Nanobody design against the UPF0102 protein Maqu_2464

The site on the UPF0102 protein Maqu_2464 posed a problem of mixed chemistry. A helix and its neighboring loops exposed aromatic and aliphatic side chains beside a group of arginines, while a nearby strand offered backbone hydrogen bonds. A nanobody had to cover the nonpolar surface without burying those charged and polar groups unpaired. All structures and binding effects described here were computed, not measured.

Target sequence: MAREGSRKLGQHYEGVAARYLESKGIRIIERNVHNRGGEIDLIGMDAEALVFFEVRFRADGALVDPISSVSAVKQQRLVRAASFYLHRHGLWDRVSRIDVIGITPGHSSKYRIQWIKNAIQAD

Starting nanobody: QVQLQESGGGLVQAGGSLRLSCAASGFEGRFNLTGWYRQAPGKEREFVAAIFLGDDTDYADSVKGRFTISRDNAKNTVYLQMNSLKPEDTAVYYCAALSTVGGLNYFYWGQGTQVTVSS

This is the structural model for those sequences.
Amino acid sequence: MAREGSRKLGQHYEGVAARYLESKGIRIIERNVHNRGGEIDLIGMDAEALVFFEVRFRADGALVDPISSVSAVKQQRLVRAASFYLHRHGLWDRVSRIDVIGITPGHSSKYRIQWIKNAIQAD
Amino acid sequence: QVQLQESGGGLVQAGGSLRLSCAASGFEGRFNLTGWYRQAPGKEREFVAAIFLGDDTDYADSVKGRFTISRDNAKNTVYLQMNSLKPEDTAVYYCAALSTVGGLNYFYWGQGTQVTVSS
């Protein structure tokens, strides 16, 4: 039950991120993907590039660097999930990347959104 | 810079076995995945087997139970043990690896090695 409330809250922020990204020209193609490698919040196209998005929300408004809010374990899981997706969909010749969308409370119930491109770099 | 070198291909009778090797050089990190893909004349390249960072594996349905992928990290080499080979396994087998460089995900491909299974 508490888990359901958390999931609904996360889906809300993923929706906020999706609308923001669409306003910036990204075509969102999938949401909330689960595979053997892990979970991916959003997948979209930035022109010819396939982009895997991790959405982060901090209620306290202290999110200065969204990348630092993604733990090393979560980064590894994102890389695995993206790799599995590319592999299973035969996307061998497509350039792709992993971006982070940071969302914090703004003023007057608005949000501050930070988009960090190429945010998760594997070894 | 990244180079993948396949070896171990050849001609084999149906029911036989081969072991393919893929040696990687020019990359000091670890690949997100390394795998084997194959292409028969007139057909599209298809997935065969993959091994991921953390040693999880995936197989095409057509090879499950017959092929085994494994990795030797000390040698930067991935192997494909192919047993109970059938004529329909005849193809050029490519090693491929996925890495993230500068935040971008790239597949690197070897030159391929021919596997021919005669009946």

Numbering ran sequentially along each chain, without an antibody scheme. In the starting model, the binder's CDR1 lay against target Val79 and Ser83, and its CDR2 met Phe84, His87 and the arginines. CDR3 reached target Leu86 and the strand at Ser96, and joined framework residues around target Trp92. Each variant was compared with the baseline, the best design up to that point.

The binder carrying F107V, in CDR3, was predicted to underperform the baseline. Phe107 had rested against target Leu86 and Trp92. The variant could not be placed reliably on the target, so its contacts were unknown, but valine was plausibly a poor replacement for an aromatic ring beside the tryptophan.

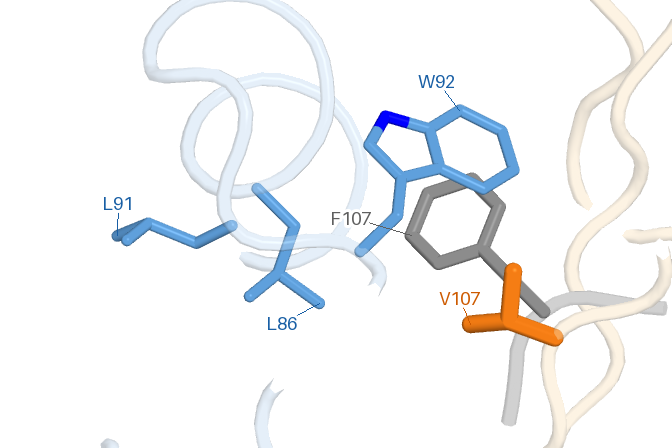
F107V is shown near target Leu86, Leu91 and Trp92, with the old side chain in gray, the new one in orange and target residues in blue. These views use one predicted model apiece and draw its polar contacts as dashes; a bond that most other predictions lack is treated as absent in the text.

When L33F in CDR1 and L98V in CDR3 were introduced together, the modelled complex was weaker. Leu33 had touched target Ser83, and Leu98 both Ser83 and Leu86. Phe33 instead met target His87 and Trp92, and Val98 met Trp92. Among other changes, binder Asn105 lost its backbone hydrogen bond with target Ser96. This suggested a shifted interface, though neither substitution could be blamed alone.

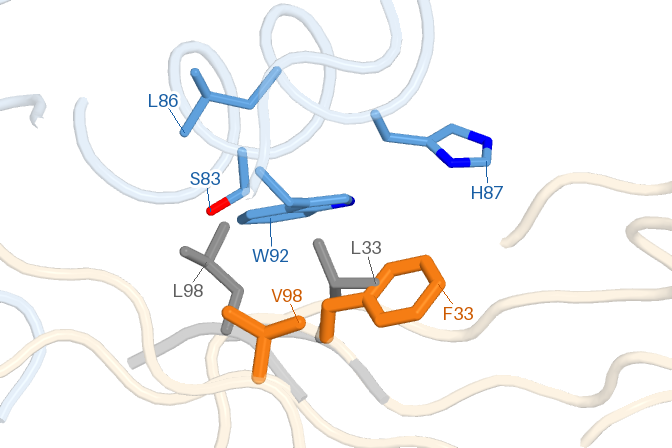
L33F and L98V are shown with target Ser83, Leu86, His87 and Trp92.

Assessed against the target, the L98H variant was predicted to bind far less strongly than the baseline. Leu98 had lain on the target helix at Ser83 and Leu86, whereas histidine gave no dependable model of the complex. Its rigid, polar ring may have fitted that space badly.

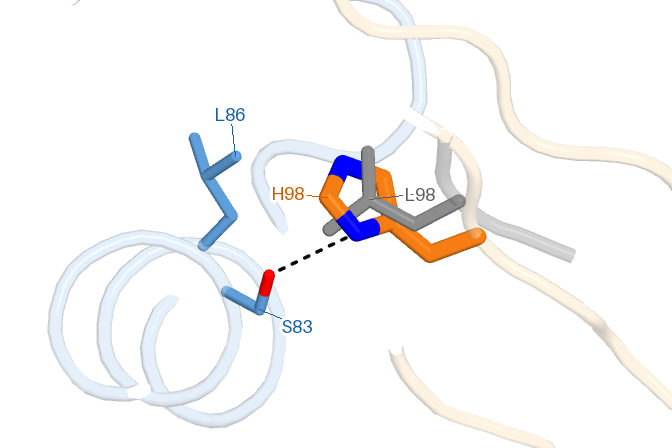
L98H is shown beside target Ser83 and Leu86.

The N105L variant, altered in CDR3, was expected to bind better. Asn105 had contacted only target Ser96. Leucine gave up a hydrogen bond there but kept the backbone pairing, and it settled against target Leu86, Ser96, Arg97 and Ile98. Binder Leu104 lost its contact with target Arg97, while binder Leu33 gained His87 and Thr100 gained Val79. A nonpolar side chain apparently suited the space between helix and strand, and N105L was carried forward.

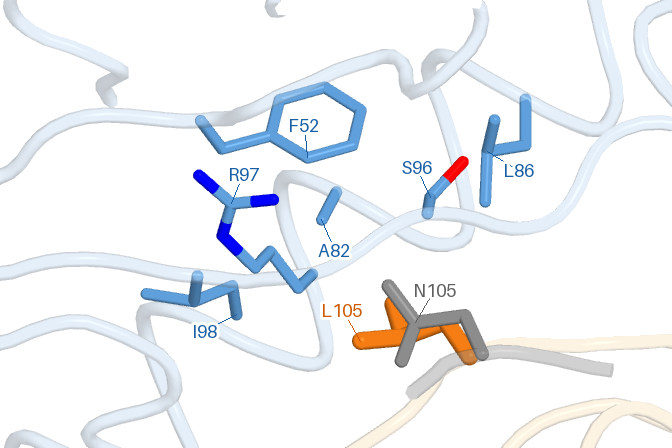
N105L is shown among target Phe52, Ala82, Leu86, Ser96, Arg97 and Ile98.

The binder with T100I added, also in CDR3, outperformed the new baseline in predicted binding. Thr100 had touched target Val79. Isoleucine kept that contact and extended to target Ile120, Gln121 and Ala122, while binder Leu105 picked up target Ala82. Isoleucine branches like threonine but is larger and has no hydroxyl, which likely helped it span the helix and the target's C-terminal segment. T100I joined the baseline.

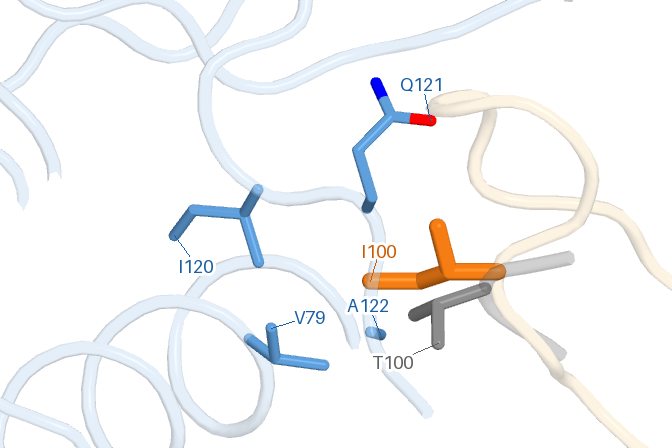
T100I is shown with target Val79, Ile120, Gln121 and Ala122.

When L53I was introduced in CDR2, the computed complex was about as tight as before. Neither leucine nor isoleucine made a persistent contact with the target, so the change in branching presumably had little to act on. Leu53 stayed.

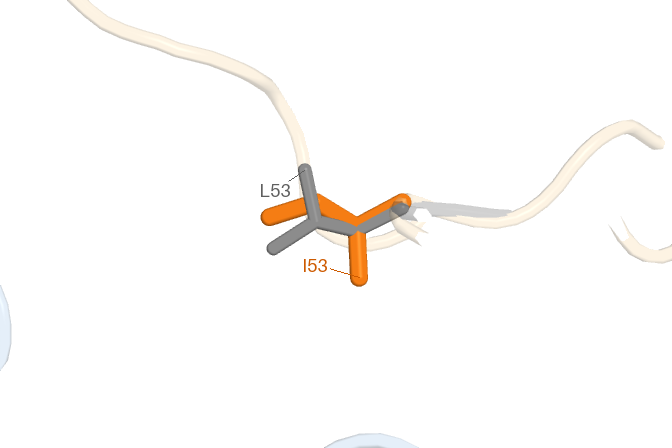
L53I is shown with no target residue close enough to be drawn.

For the G102R variant, in CDR3, predicted binding was about as strong as the baseline's. Gly102 had only grazed target Asn118 and Gln121, and arginine merely brushed Gln121, finding no salt bridge. Elsewhere, binder Tyr37 gained target His87 and binder Leu105 lost Ala82. The substitution was not kept.

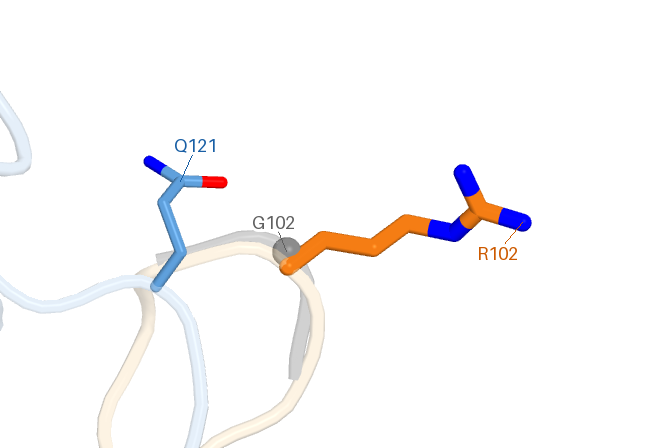
G102R is shown near target Gln121.

The L98Q variant was expected to bind about equally well. Leucine's packing against target Ser83 became a hydrogen bond from glutamine. Binder Asn32 gained a hydrogen bond to target Asp123, and binder Phe52 traded target Ser83 for Arg80. A flexible amide that paired with the serine may have offset the lost packing, so polarity alone seemed unlikely to explain the histidine result. Leu98 remained.

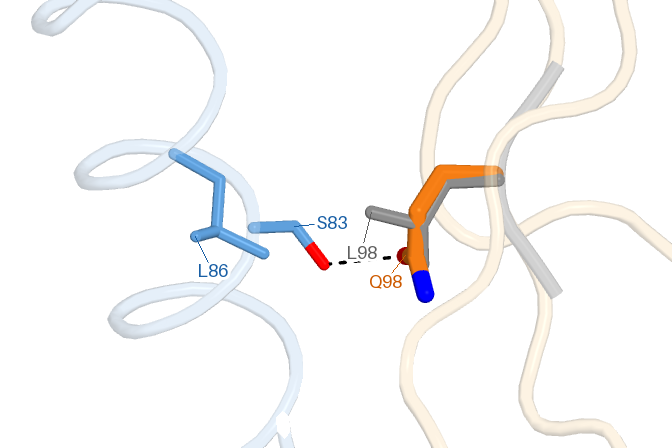
L98Q is shown beside target Ser83 and Leu86.

The binder carrying D58E, in CDR2, was predicted to fall far below the baseline. Asp58 had formed salt bridges with target Arg36 and Arg88, hydrogen-bonded to His87, and fitted against Phe84 and His87. Glutamate kept the polar interactions but lost the packing, and binder Leu105 lost target Ala82. The extra methylene may have disturbed a close fit in this baseline, but the contacts did not explain so large a drop.

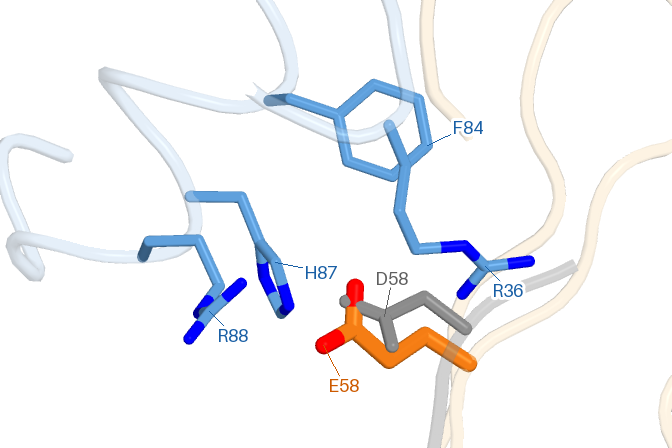
D58E is shown with target Arg36, Phe84, His87 and Arg88.

When F107L was introduced, the modelled complex was much weaker. Phe107 had contacted target Leu86 and Trp92, whereas leucine reached only Trp92, and binder Leu105 again lost target Ala82. Together with the valine result, this suggested that hydrophobicity was not enough here, and that a broad, flat ring better complemented the tryptophan.

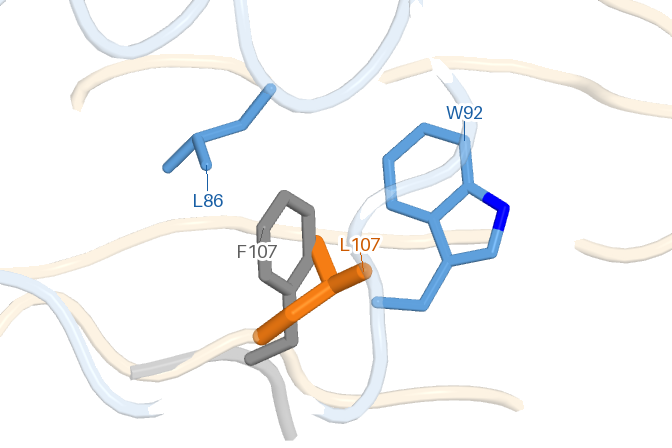
F107L is shown against target Leu86 and Trp92.

Assessed against the target, the G102L variant was computed to bind about as strongly as the baseline. Leucine, like glycine, only skimmed target Asn118 and Gln121, although binder Tyr37 gained a contact with target His87. Neither a charged nor a nonpolar side chain seemed to find much to engage at this position, and Gly102 stayed.

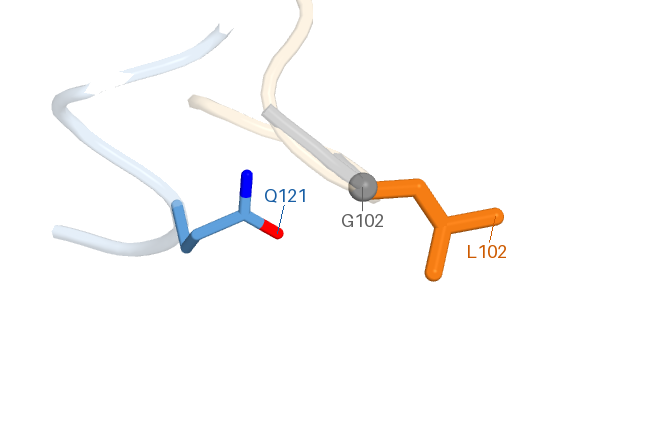
G102L is shown near target Gln121.

The D58Y variant was expected to bind worse. Tyrosine lay against target Arg36, Arg80 and Phe84 and hydrogen-bonded to Arg80, but gave up aspartate's salt bridges and its hydrogen bond to His87. Binder Leu33 came away from target Ser83 and His87, and binder Phe52 moved from Ser83 to Arg80. The gains, which included a salt bridge from binder Arg30 to target Asp123, apparently did not repay the lost charge and altered seating on the helix.

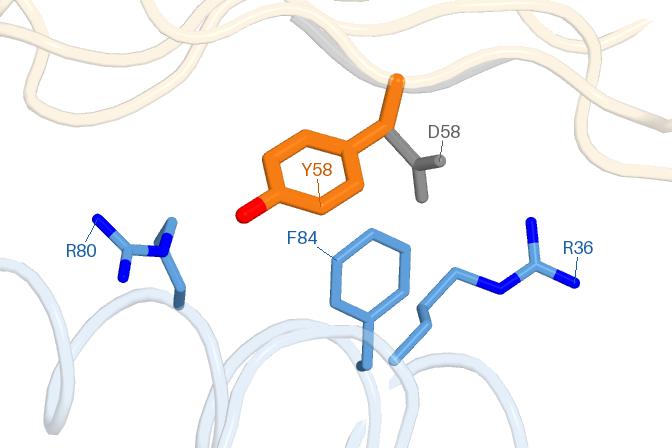
D58Y is shown with target Arg36, Arg80 and Phe84, with the old binder laid onto the new pose.

The binder carrying both Y106S and F107Y, in CDR3, was predicted to outperform the baseline. Tyr106 had made no lasting target contact, and serine only brushed target Arg94. Tyr107 kept a ring on target Trp92 but lost Leu86, so losing that contact was unlikely to be the whole problem with F107L. Binder Leu98 regained target Leu86, binder Asn32 hydrogen-bonded to Asp123, and binder Gly102 paired its backbone with that of Gln121. Packing was lost between binder Leu33, Asp58 and Leu105 and target Ser83, Phe84 and Arg97, respectively. CDR3 may have settled more favorably overall, but the credit could not be divided between the substitutions. Both were carried forward.

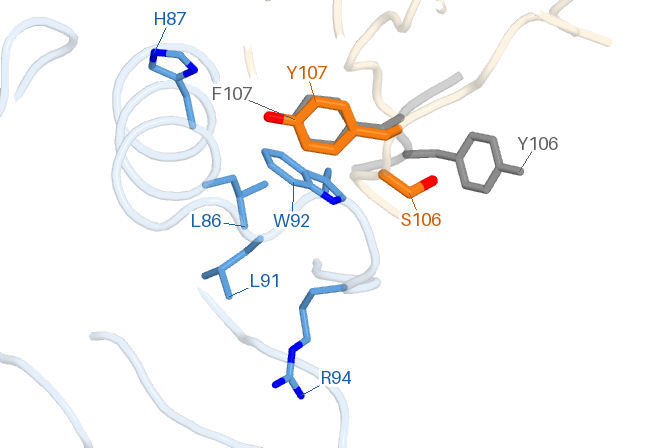
Y106S and F107Y are shown with target Leu86, His87, Leu91, Trp92 and Arg94.

When D58E was introduced into this updated baseline, the predicted strength of the complex was essentially unchanged. Here Asp58 had only a hydrogen bond to target His87. Glutamate kept it and added salt bridges with target Arg36 and Arg88, while binder Thr57 lost its backbone hydrogen bond to Arg36. Aspartate no longer had close packing to lose, which might explain why the earlier penalty did not recur. Asp58 stayed.

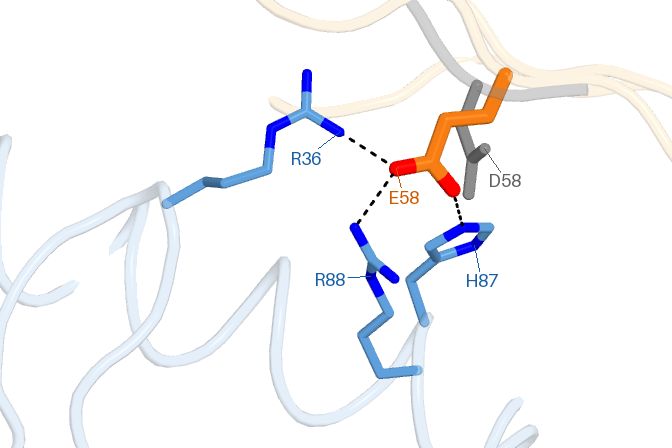
D58E is shown with target Arg36, His87 and Arg88.

For the D56Y variant, in CDR2, computed binding was about as strong as the baseline's. Salt bridges from Asp56 to target Arg36 and Arg80 gave way to tyrosine packing against Arg36 and Phe84. Binder Phe47 gained target Trp92, while binder Asn32 lost Val79 and binder Thr57 lost its bond to Arg36. Added surface contact seemed to balance the lost charge pairing, and Asp56 was retained.

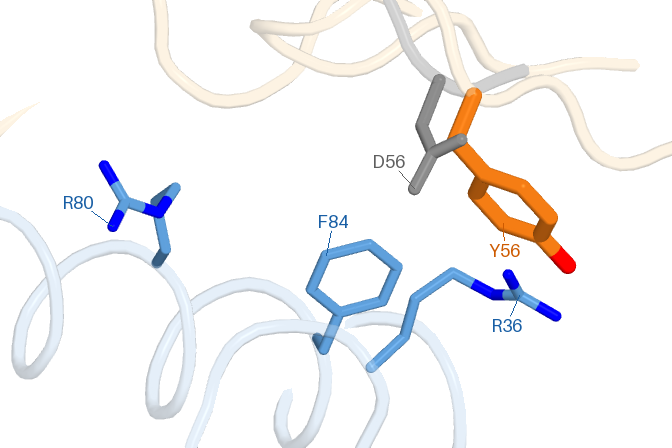
D56Y is shown with target Arg36, Arg80 and Phe84.

The F52V variant, also in CDR2, was expected to bind about equally well. Valine touched target Phe84 and His87, as phenylalanine had. Binder Leu53 gained contacts with target Arg36, Gly37 and Arg80, while binder Asp56 lost its salt bridge to Arg80 and binder Thr57 its bond to Arg36. The loop appeared able to adjust around the smaller residue. The baseline was unchanged.

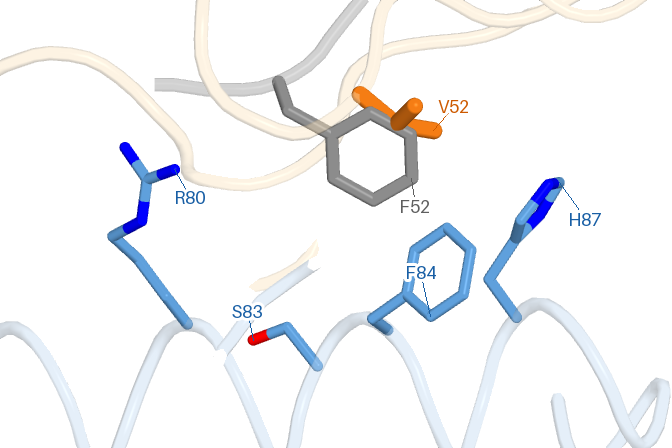
F52V is shown with target Arg80, Ser83, Phe84 and His87.

The best design overall combined T100I, N105L, Y106S and F107Y. It was predicted to bind far better than the starting nanobody, and its interface was modelled with confidence.

Final nanobody: QVQLQESGGGLVQAGGSLRLSCAASGFEGRFNLTGWYRQAPGKEREFVAAIFLGDDTDYADSVKGRFTISRDNAKNTVYLQMNSLKPEDTAVYYCAALSIVGGLLSYYWGQGTQVTVSS

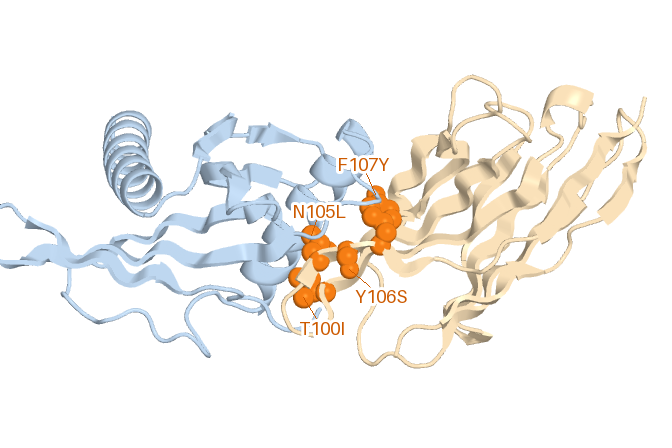
The whole final complex is shown with the target in pale blue, the binder in pale orange and the side chains that differ from the start as orange spheres.

The predictions favored a binder whose CDR3 combined nonpolar packing with backbone hydrogen bonds. The clearest preferences were for isoleucine at binder position 100, spanning target Val79 and Ile120 to Ala122, and leucine at 105, against target Leu86 with its backbone paired to Ser96. Position 107 favored an aromatic ring on target Trp92, which framework Tyr37 and Trp109 also contacted, although tyrosine at 107 was tested only alongside Ser106. Binder Gly102 and Gly103 held target Gln121 through their backbones, and the larger side chains tried at 102 added nothing. Position 98, facing target Ser83, accepted leucine or glutamine.

CDR2 covered target Phe84, His87 and the nearby arginines with more latitude, tolerating valine at binder position 52, isoleucine at 53 and tyrosine at 56. Aspartate was the safest choice at 58, since glutamate ranged from neutral to very costly depending on the rest of the binder. The predictions argued against tyrosine at 58, histidine at 98, the L33F and L98V pair, and valine or leucine in place of the ring at 107.